# Nanobody variants against an AtuA-like ferredoxin-fold protein

The target is an AtuA-like ferredoxin-fold domain-containing protein from Bacillota.

Target sequence: MKVQLKDIAHGRCGDKSDTSNICIYARKPEYYAAMEQQLTADRVRRHFEGLVFGDVTRYELPQLDGFNFVMHHALDGGATRSLRLDTLGKCMEAALLRMEIELDT

Starting nanobody, numbered sequentially rather than by an antibody scheme: EVQLLESGGGEVQPGGSLRLSCAASGSTISTVSMSWYRQAPGKQREWVSTITANGYPRYAESVKGRFTISRDNAKNTLYLQMSSLRAEDTAVYYCARPRGRYDTLRSGSQYWGQGTLVTVKP

Structure prediction before any mutation:
Amino acid sequence: MKVQLKDIAHGRCGDKSDTSNICIYARKPEYYAAMEQQLTADRVRRHFEGLVFGDVTRYELPQLDGFNFVMHHALDGGATRSLRLDTLGKCMEAALLRMEIELDT
Amino acid sequence: EVQLLESGGGEVQPGGSLRLSCAASGSTISTVSMSWYRQAPGKQREWVSTITANGYPRYAESVKGRFTISRDNAKNTLYLQMSSLRAEDTAVYYCARPRGRYDTLRSGSQYWGQGTLVTVKP
Repeated sequence: MKVQLKDIAHGRCGDKSDTSNICIYARKPEYYAAMEQQLTADRVRRHFEGLVFGDVTRYELPQLDGFNFVMHHALDGGATRSLRLDTLGKCMEAALLRMEIELDT
Repeated sequence: EVQLLESGGGEVQPGGSLRLSCAASGSTISTVSMSWYRQAPGKQREWVSTITANGYPRYAESVKGRFTISRDNAKNTLYLQMSSLRAEDTAVYYCARPRGRYDTLRSGSQYWGQGTLVTVKP
């Protein structure tokens, strides 16, 4: 069964200097294993190709049934401060939550 | 080829204990989450417990405090220690392992064992 990540998890985003993080928490503990296998750092990096430069690191938060994805970005080659970091984070969180996850129950 | 073989089921009195085993072959279980499910007659299969790749256990509310999931990486075997068993725990118990380590079309599927029957006498 294919679902969107938003149907089985919720997210929060944050930014600090040249880094962004998106925390994704499973809505139920039984979803963690599917997310652990399918919501990989490489898949997240590919999902944001063109927006995120360099590596994505996934930190596992099993006590919270969640993950923290830390990624690096630079200003987009002369982008002004008119690009709001808060708006960028919310767009990335929303985009990530649309990712498809396969469930087998 | 990945294969999962459950064992350890049987009949037990209420309040009794059983230890289920799931021997895995064809891949290691230390790098993925491993799960137990159960299916009572006439009911849908339900999640019982998961141990994460990092060794962190999680339980369905109905079994918390009575069941303990564990894993022996050297034997490539998953366990479920069941205690304080009740009639409602009567079911076929299955172990499950996620399929596909990479982004294949079937990455969300699981491998399932054949199951082992646990009967708690009324």

Every structure and binding effect described here is predicted by computation, not measured.

## Trial 1

The binder's Ala53, in CDR2, makes a backbone hydrogen bond to target Glu36. In CDR3, Gly100 does likewise with target Gln37, which Arg101 only grazes. What do A53V, G100A and R101H do together?

The variant ranks lower than the starting design, which remains the baseline. The model cannot place it reliably on the target. Added bulk at 53 or 100 may disturb the backbone bonds, but the swaps cannot be judged separately.

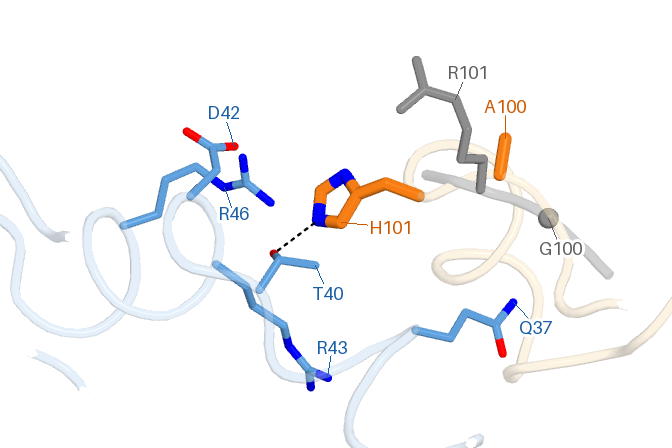
R101H and G100A near target Gln37, Asp42 and Arg43, with old side chains gray, new ones orange and target residues blue. These views use one predicted model apiece and draw its polar contacts as dashes; a bond that most other predictions lack is treated as absent in the text.

## Trial 2

Binder Gln110, in CDR3, rests against target Asp104 and forms hydrogen bonds involving the backbone of each residue. How does Q110S fare?

Computed binding goes down, and the bound arrangement becomes uncertain. Serine is polar too, but is probably too short to reproduce glutamine's packing and its reach to the target backbone. Gln110 stays.

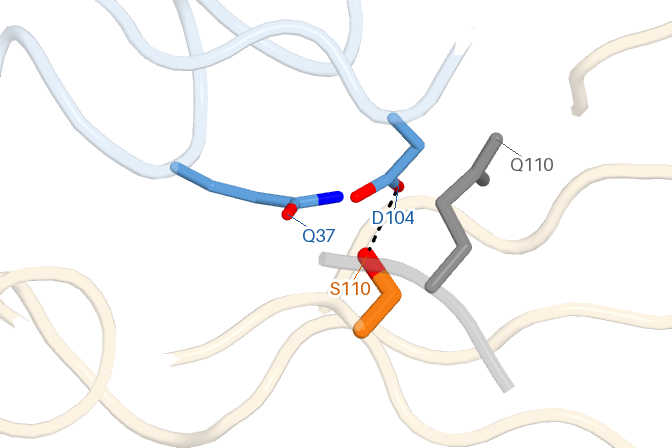
Q110S beside target Gln37 and Asp104.

## Trial 3

Asp103, in the binder's CDR3, forms a salt bridge with target Arg46. What follows from D103W?

By the model, this variant is far less likely to bind, and it is dropped. No dependable pose emerges. Tryptophan cannot supply a negative partner for arginine, and its large ring may also be hard to accommodate.

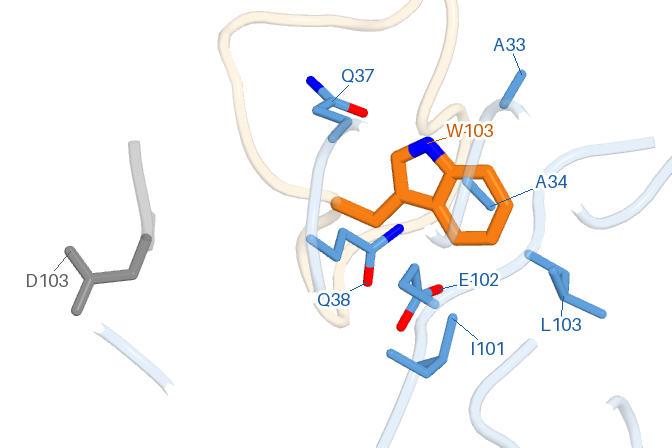
D103W overlaid on the baseline pose, near target Ala34, Gln37 and Gln38.

## Trial 4

D103L puts a smaller, nonaromatic hydrophobic side chain in place of the same binder aspartate, the partner of target Arg46. How does it compare with the baseline?

It ranks far lower, again without a settled pose. Since leucine and tryptophan both do badly, losing the charge is a likelier cause than ring size alone. Asp103 is kept.

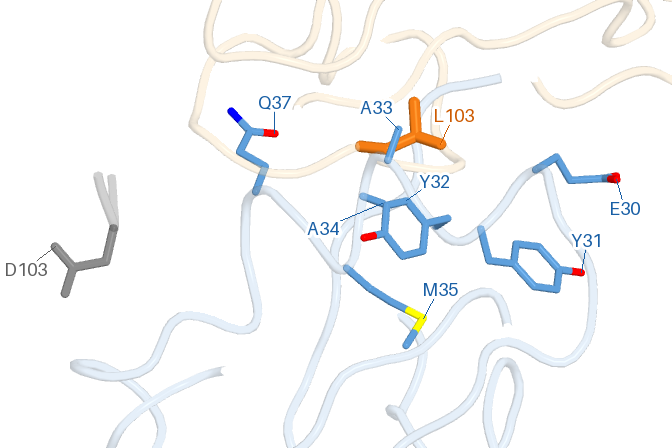
D103L overlaid on the baseline pose, near target Ala33, Ala34 and Gln37.

## Trial 5

Binder Ala53 meets Glu36, on a target helix, through a backbone hydrogen bond. What is the effect of A53K?

Computed binding rises sharply, and A53K enters the baseline. Lys53 forms a salt bridge with Glu60 on a target strand. Elsewhere, binder Arg45 now lies against target Thr105, while binder Ser109 contacts target Glu102 and hydrogen-bonds to its backbone. The gain plausibly comes from a long, positive side chain reaching an acid that alanine cannot engage.

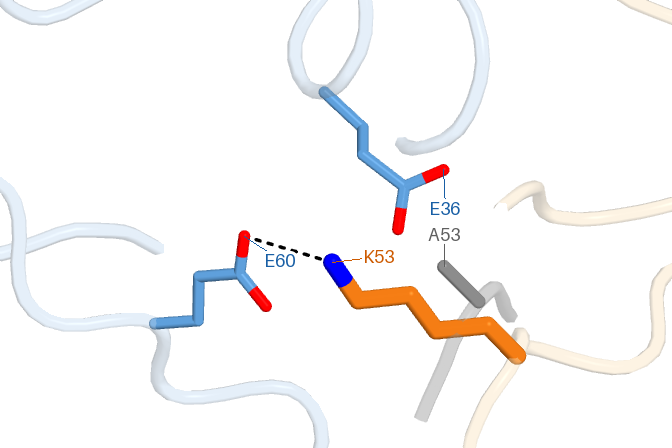
A53K with target Glu36 and Glu60.

## Trial 6

Tyr102, in the binder's CDR3, has no persistent contact with the target. What happens with Y102S?

The swap is predicted to impair binding severely, so Tyr102 stays. The variant has no reliable placement, and direct contacts do not explain the loss. The aromatic ring may help support the shape of the loop.

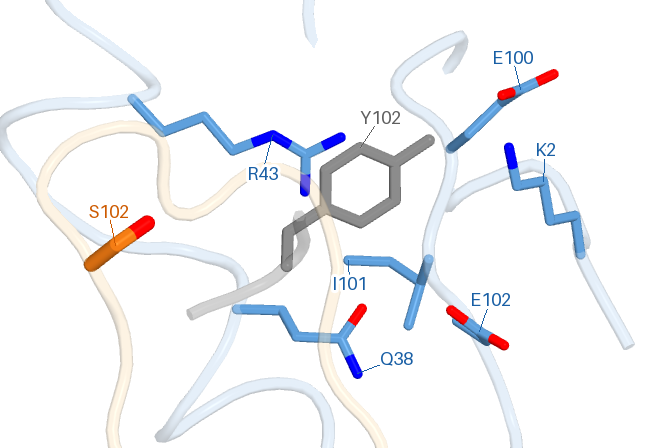
Y102S superimposed on the baseline pose, with target Gln38, Arg43 and Glu100.

## Trial 7

Binder Thr52, in CDR2, touches target Tyr32 and Pro62. In CDR3, Tyr102 lacks a steady partner, while Ser109 contacts target Glu102 and bonds to its backbone. Where do T52S, Y102H and S109T leave the design?

It ranks lower, and the baseline stands. Ser52 keeps target Pro62 but loses Tyr32, perhaps for want of a methyl group. Thr109 still touches target Glu102 but shifts its hydrogen bonding to Asp104. Binder Arg45 leaves target Thr105, and binder Arg58 and Gln110 lose their bonds to the backbones of target Pro62 and Asp104, respectively. These losses may outweigh the new bonds, though no swap is isolated.

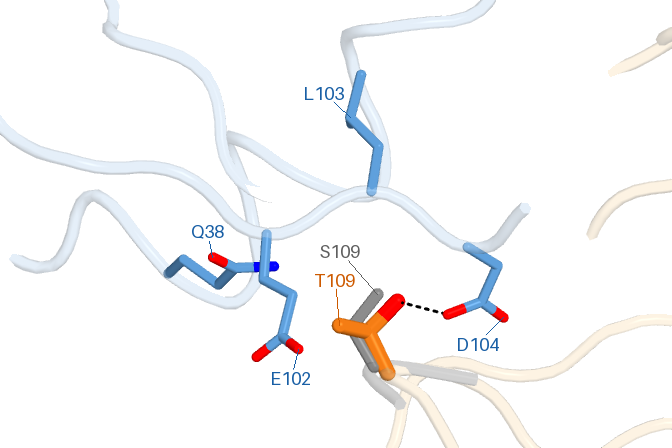
S109T among target Gln38, Glu102, Leu103 and Asp104.

## Trial 8

Binder Lys53 pairs with target Glu60. In CDR3, Pro98 sits against target Gln37, and Ser109 engages target Glu102. What comes of combining K53H, P98M and S109Y?

Computed binding falls steeply, and none of the swaps is carried forward. The model finds no convincing pose. Histidine, shorter than lysine and mostly neutral, probably gives up the salt bridge, although either CDR3 swap could also contribute.

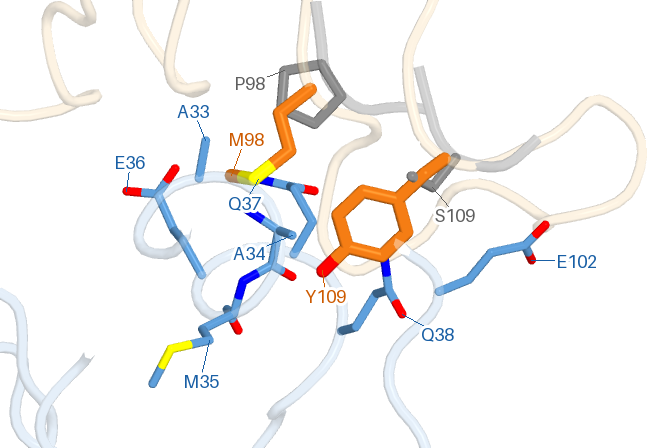
S109Y and P98M placed on the baseline pose, near target Ala34, Gln37 and Glu102.

## Trial 9

Binder Arg58, in CDR2, touches target Pro29, bonds to the Pro62 backbone and forms a salt bridge with Asp65. Binder Tyr102 has no lasting contact, and Gln110 holds target Asp104. How do R58K, Y102T and Q110H fare?

The variant is much less likely to bind, by the model, and is set aside with its pose unresolved. Lysine preserves the charge at 58, while positions 102 and 110 have each been sensitive to a lone swap. That makes them plausible causes, without settling the matter.

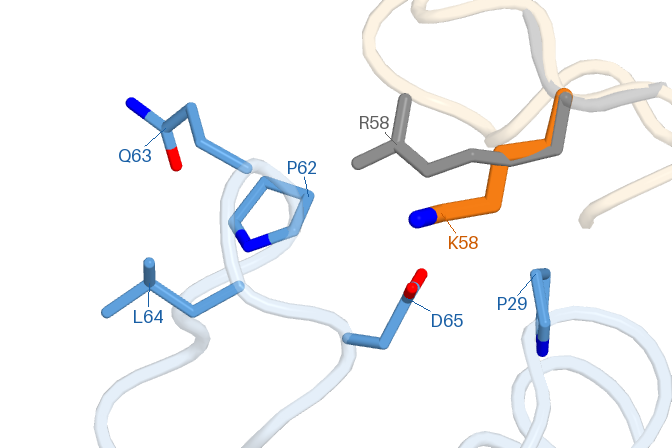
R58K overlaid on the baseline pose, beside target Pro29, Pro62 and Asp65.

## Trial 10

R58A shortens the binder arginine that contacts target Pro29, Pro62 and Asp65. Which way does the prediction move?

The design ranks far lower and cannot be positioned with confidence. Alanine has neither the charge to pair with Asp65 nor a side-chain donor for the Pro62 backbone, which likely accounts for the drop. The baseline is unchanged.

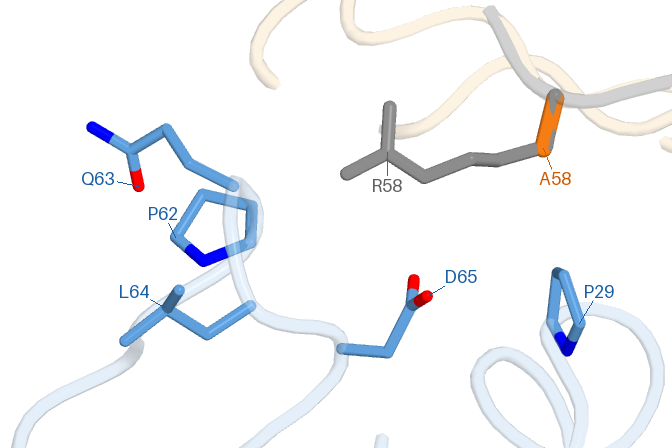
R58A superimposed on the baseline pose, with target Pro29, Pro62 and Asp65.

## Trial 11

Tyr56, in the binder's CDR2, lies against Pro62 and Gln63 in a target loop. What does Y56H do?

It is predicted to impair binding greatly and is not kept. No trustworthy pose is available. Histidine's smaller, more polar ring may cover the proline and its neighbor less well than tyrosine does.

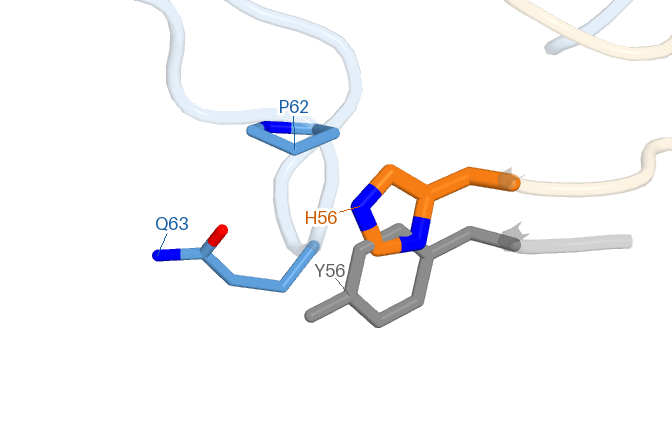
Y56H next to target Pro62 and Gln63.

## Trial 12

Y56S keeps a hydroxyl group but removes the ring from the binder residue that meets target Pro62 and Gln63. What is the result?

Computed binding drops far below the baseline, with no clear bound arrangement, so Tyr56 stays. Together with the histidine result, this suggests that the position needs enough reach and surface to lie along the target loop.

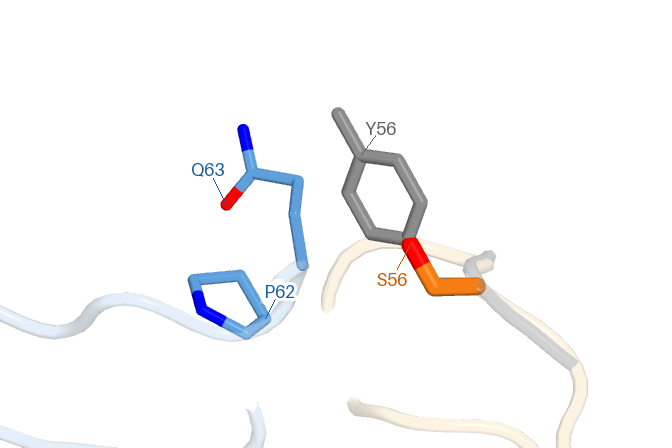
Y56S placed on the baseline pose, by target Pro62 and Gln63.

## Trial 13

In the current baseline, binder Arg101 in CDR3 only brushes target Asp42. How does R101Y compare?

The variant ranks higher and becomes the baseline. Tyr101 settles against Gln38 and Arg43, both in target helices. Binder Val32, Thr104 and Ser109 gain contact with target Gln37, Gln38 and Leu103, respectively, while binder Gln110 loses part of its hold on target Asp104. A neutral ring probably packs better here, and it avoids putting a positive charge near target Arg43.

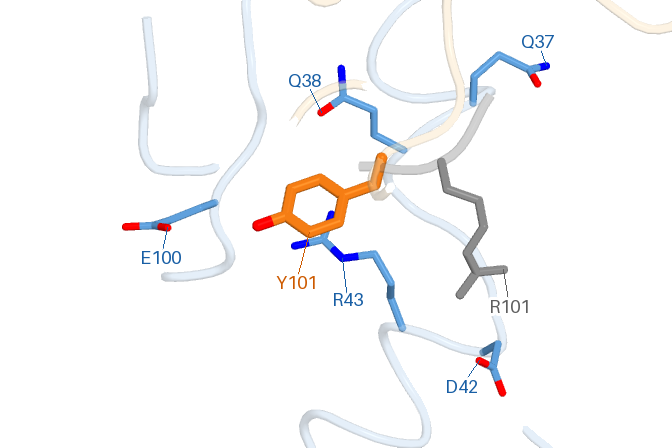
R101Y with target Gln38, Asp42 and Arg43.

## Trial 14

Binder Arg58 now contacts target Pro29, Pro62, Gln63 and Asp65. Binder Pro98 touches target Ala33 and Gln37, and binder Tyr101 meets target Gln38 and Arg43. What do R58K, P98Y and Y101L do together?

They are predicted to improve binding, and all join the baseline. Lys58 retains the Asp65 salt bridge and the bond to the Pro62 backbone, and rests on target Pro29 and Tyr32. Tyr98 covers target Ala33, Ala34 and Gln37 and hydrogen-bonds to the Asp104 backbone. Leu101 keeps the partners that tyrosine had.

Elsewhere, binder Arg45 bonds to the backbone of target Thr105, and binder Gln110 recovers its hold on target Asp104, though binder Thr104 and Ser109 lose some packing. The broader reach of Tyr98 is an attractive explanation, but this trial cannot credit any single swap.

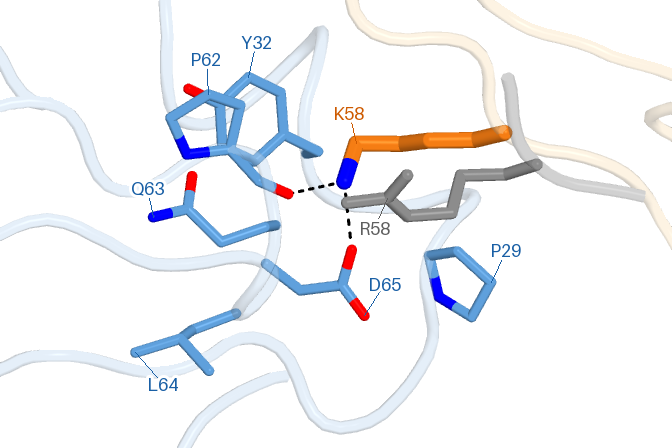
R58K among target Pro29, Tyr32, Pro62 and Asp65.

## Trial 15

Ser33, in the binder's CDR1, sits against target Ala33 and hydrogen-bonds to target Glu36 through both backbone and side chain. What is the effect of S33T?

By the model, the variant is far less likely to bind, and its placement is uncertain. Threonine keeps the hydroxyl, so the likely difficulty is its extra methyl group crowding a close fit against the helix. Ser33 is retained.

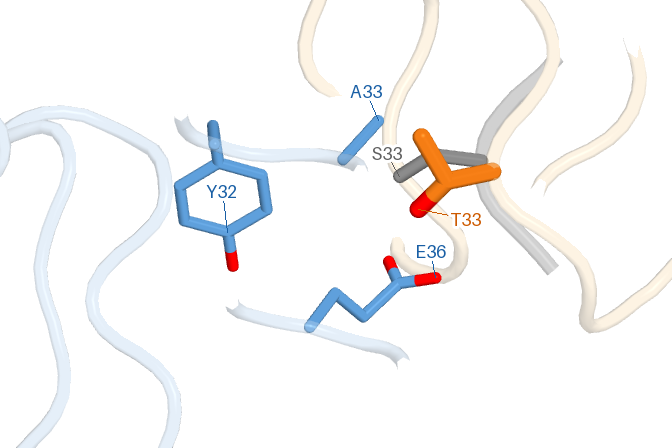
S33T overlaid on the baseline pose, near target Tyr32, Ala33 and Glu36.

## Trial 16

Binder Tyr56 still lies along target Pro62 and Gln63. Where does Y56R rank?

It ranks about level with the baseline, which keeps tyrosine. Arg56 touches the same target residues, although binder Val32 loses contact with target Gln37. Arginine's long chain and flat end apparently supply the reach that histidine and serine lack, so an aromatic ring seems optional.

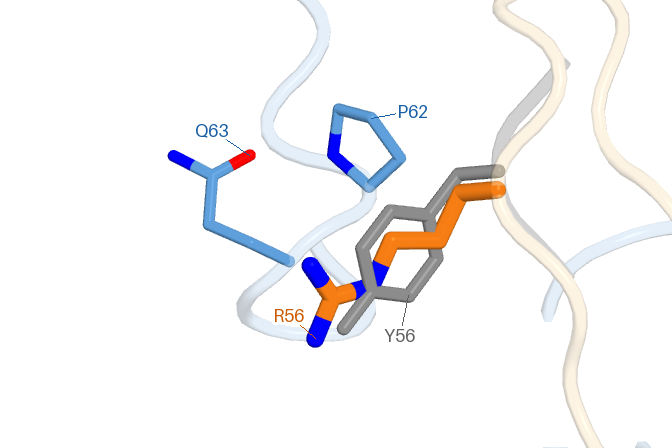
Y56R alongside target Pro62 and Gln63.

## Trial 17

In the binder's CDR1, Ser33 engages target Ala33 and Glu36, while Ser35 just reaches that alanine. Tyr102, in CDR3, has no consistent partner. What follows from S33T, S35D and Y102L?

Computed binding goes down sharply, no firm pose is found, and the swaps are discarded. S33T causes a large drop by itself and could be enough here. The added acid and the lost ring cannot be assessed separately.

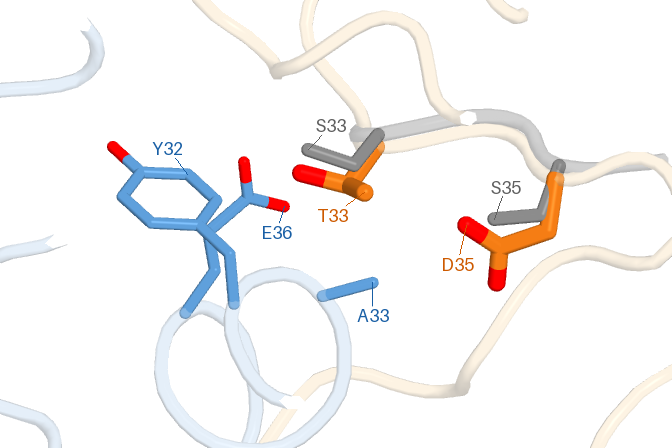
S33T and S35D superimposed on the baseline pose, with target Tyr32, Ala33 and Glu36.

## Trial 18

Gly100, in the binder's CDR3, now makes only glancing contact with target Gln37. How does G100N fare?

It ranks far lower, without a dependable pose, and glycine stays. So light a contact does not explain the result. The loop may need backbone angles that favor glycine, or it may have no room for a side chain.

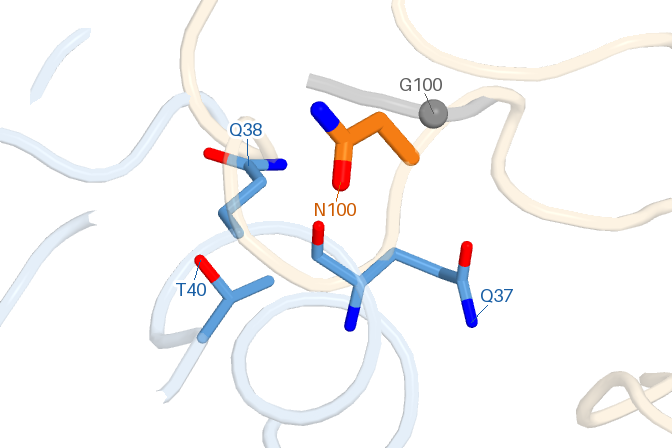
G100N placed on the baseline pose, near target Gln37, Gln38 and Thr40.

## Trial 19

Binder Tyr98 covers target Ala33, Ala34 and Gln37 and bonds to the Asp104 backbone. What happens with Y98R?

The swap is predicted to impair binding heavily and is not adopted. Arg98 keeps target Ala34 and Gln37 but loses Ala33 and the Asp104 bond. Binder Arg99 gains a backbone bond to target Gln37, yet binder Val32, Arg45 and Thr52 give up interactions. A rigid, neutral ring probably suits this alanine patch better than a flexible, charged chain.

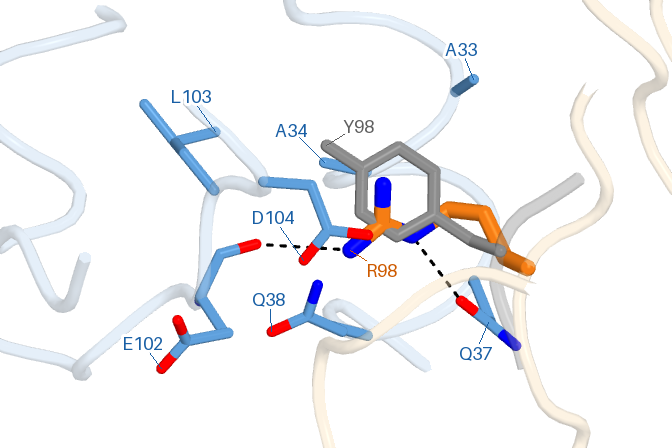
Y98R with target Ala33, Ala34, Gln37 and Asp104.

## What the predictions favor

The best design overall is the trial 14 variant, which carries A53K, R58K, P98Y and R101L. It ranks far higher than the start, and its interface is predicted with confidence.

Final sequence: EVQLLESGGGEVQPGGSLRLSCAASGSTISTVSMSWYRQAPGKQREWVSTITKNGYPKYAESVKGRFTISRDNAKNTLYLQMSSLRAEDTAVYYCARYRGLYDTLRSGSQYWGQGTLVTVKP

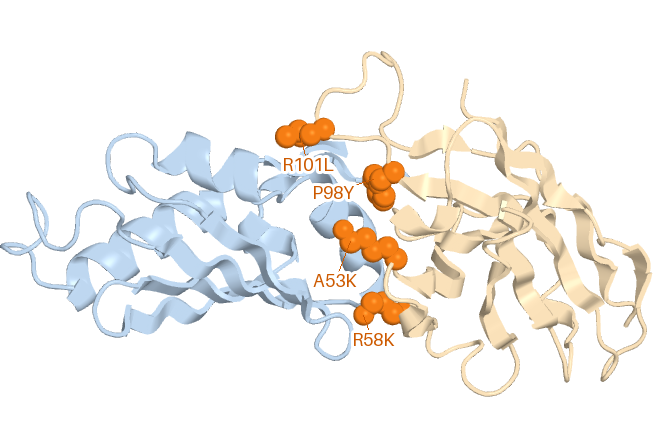
The whole final complex, with the target pale blue, the binder pale orange and side chains that differ from the start as orange spheres.

In the binder's CDR2, the predictions favor long, positive side chains facing target acids: lysine at 53 for Glu60, and lysine or arginine at 58 for Asp65. Position 56 does best with the reach of tyrosine or arginine along target Pro62 and Gln63.

Against the target's helices, they favor a small serine at 33 to bond with Glu36, tyrosine at 98 over Ala33, Ala34 and Gln37, and a neutral packing residue, leucine or tyrosine, at 101 beside Gln38 and Arg43. Binder Ser109, Gln110, Trp112 and Arg45 hold the target's tail from Glu102 to Thr105, while binder Trp47 covers target Pro29 and Glu30. The framework residues among these are untested by swaps.

The predictions argue against shortening binder residues 56, 58 or 110, branching at 33, or placing arginine at 98. They also favor leaving binder Gly100, Tyr102 and Asp103 alone: none is a prominent contact in the final interface, yet a lone swap at each sharply lowers computed binding.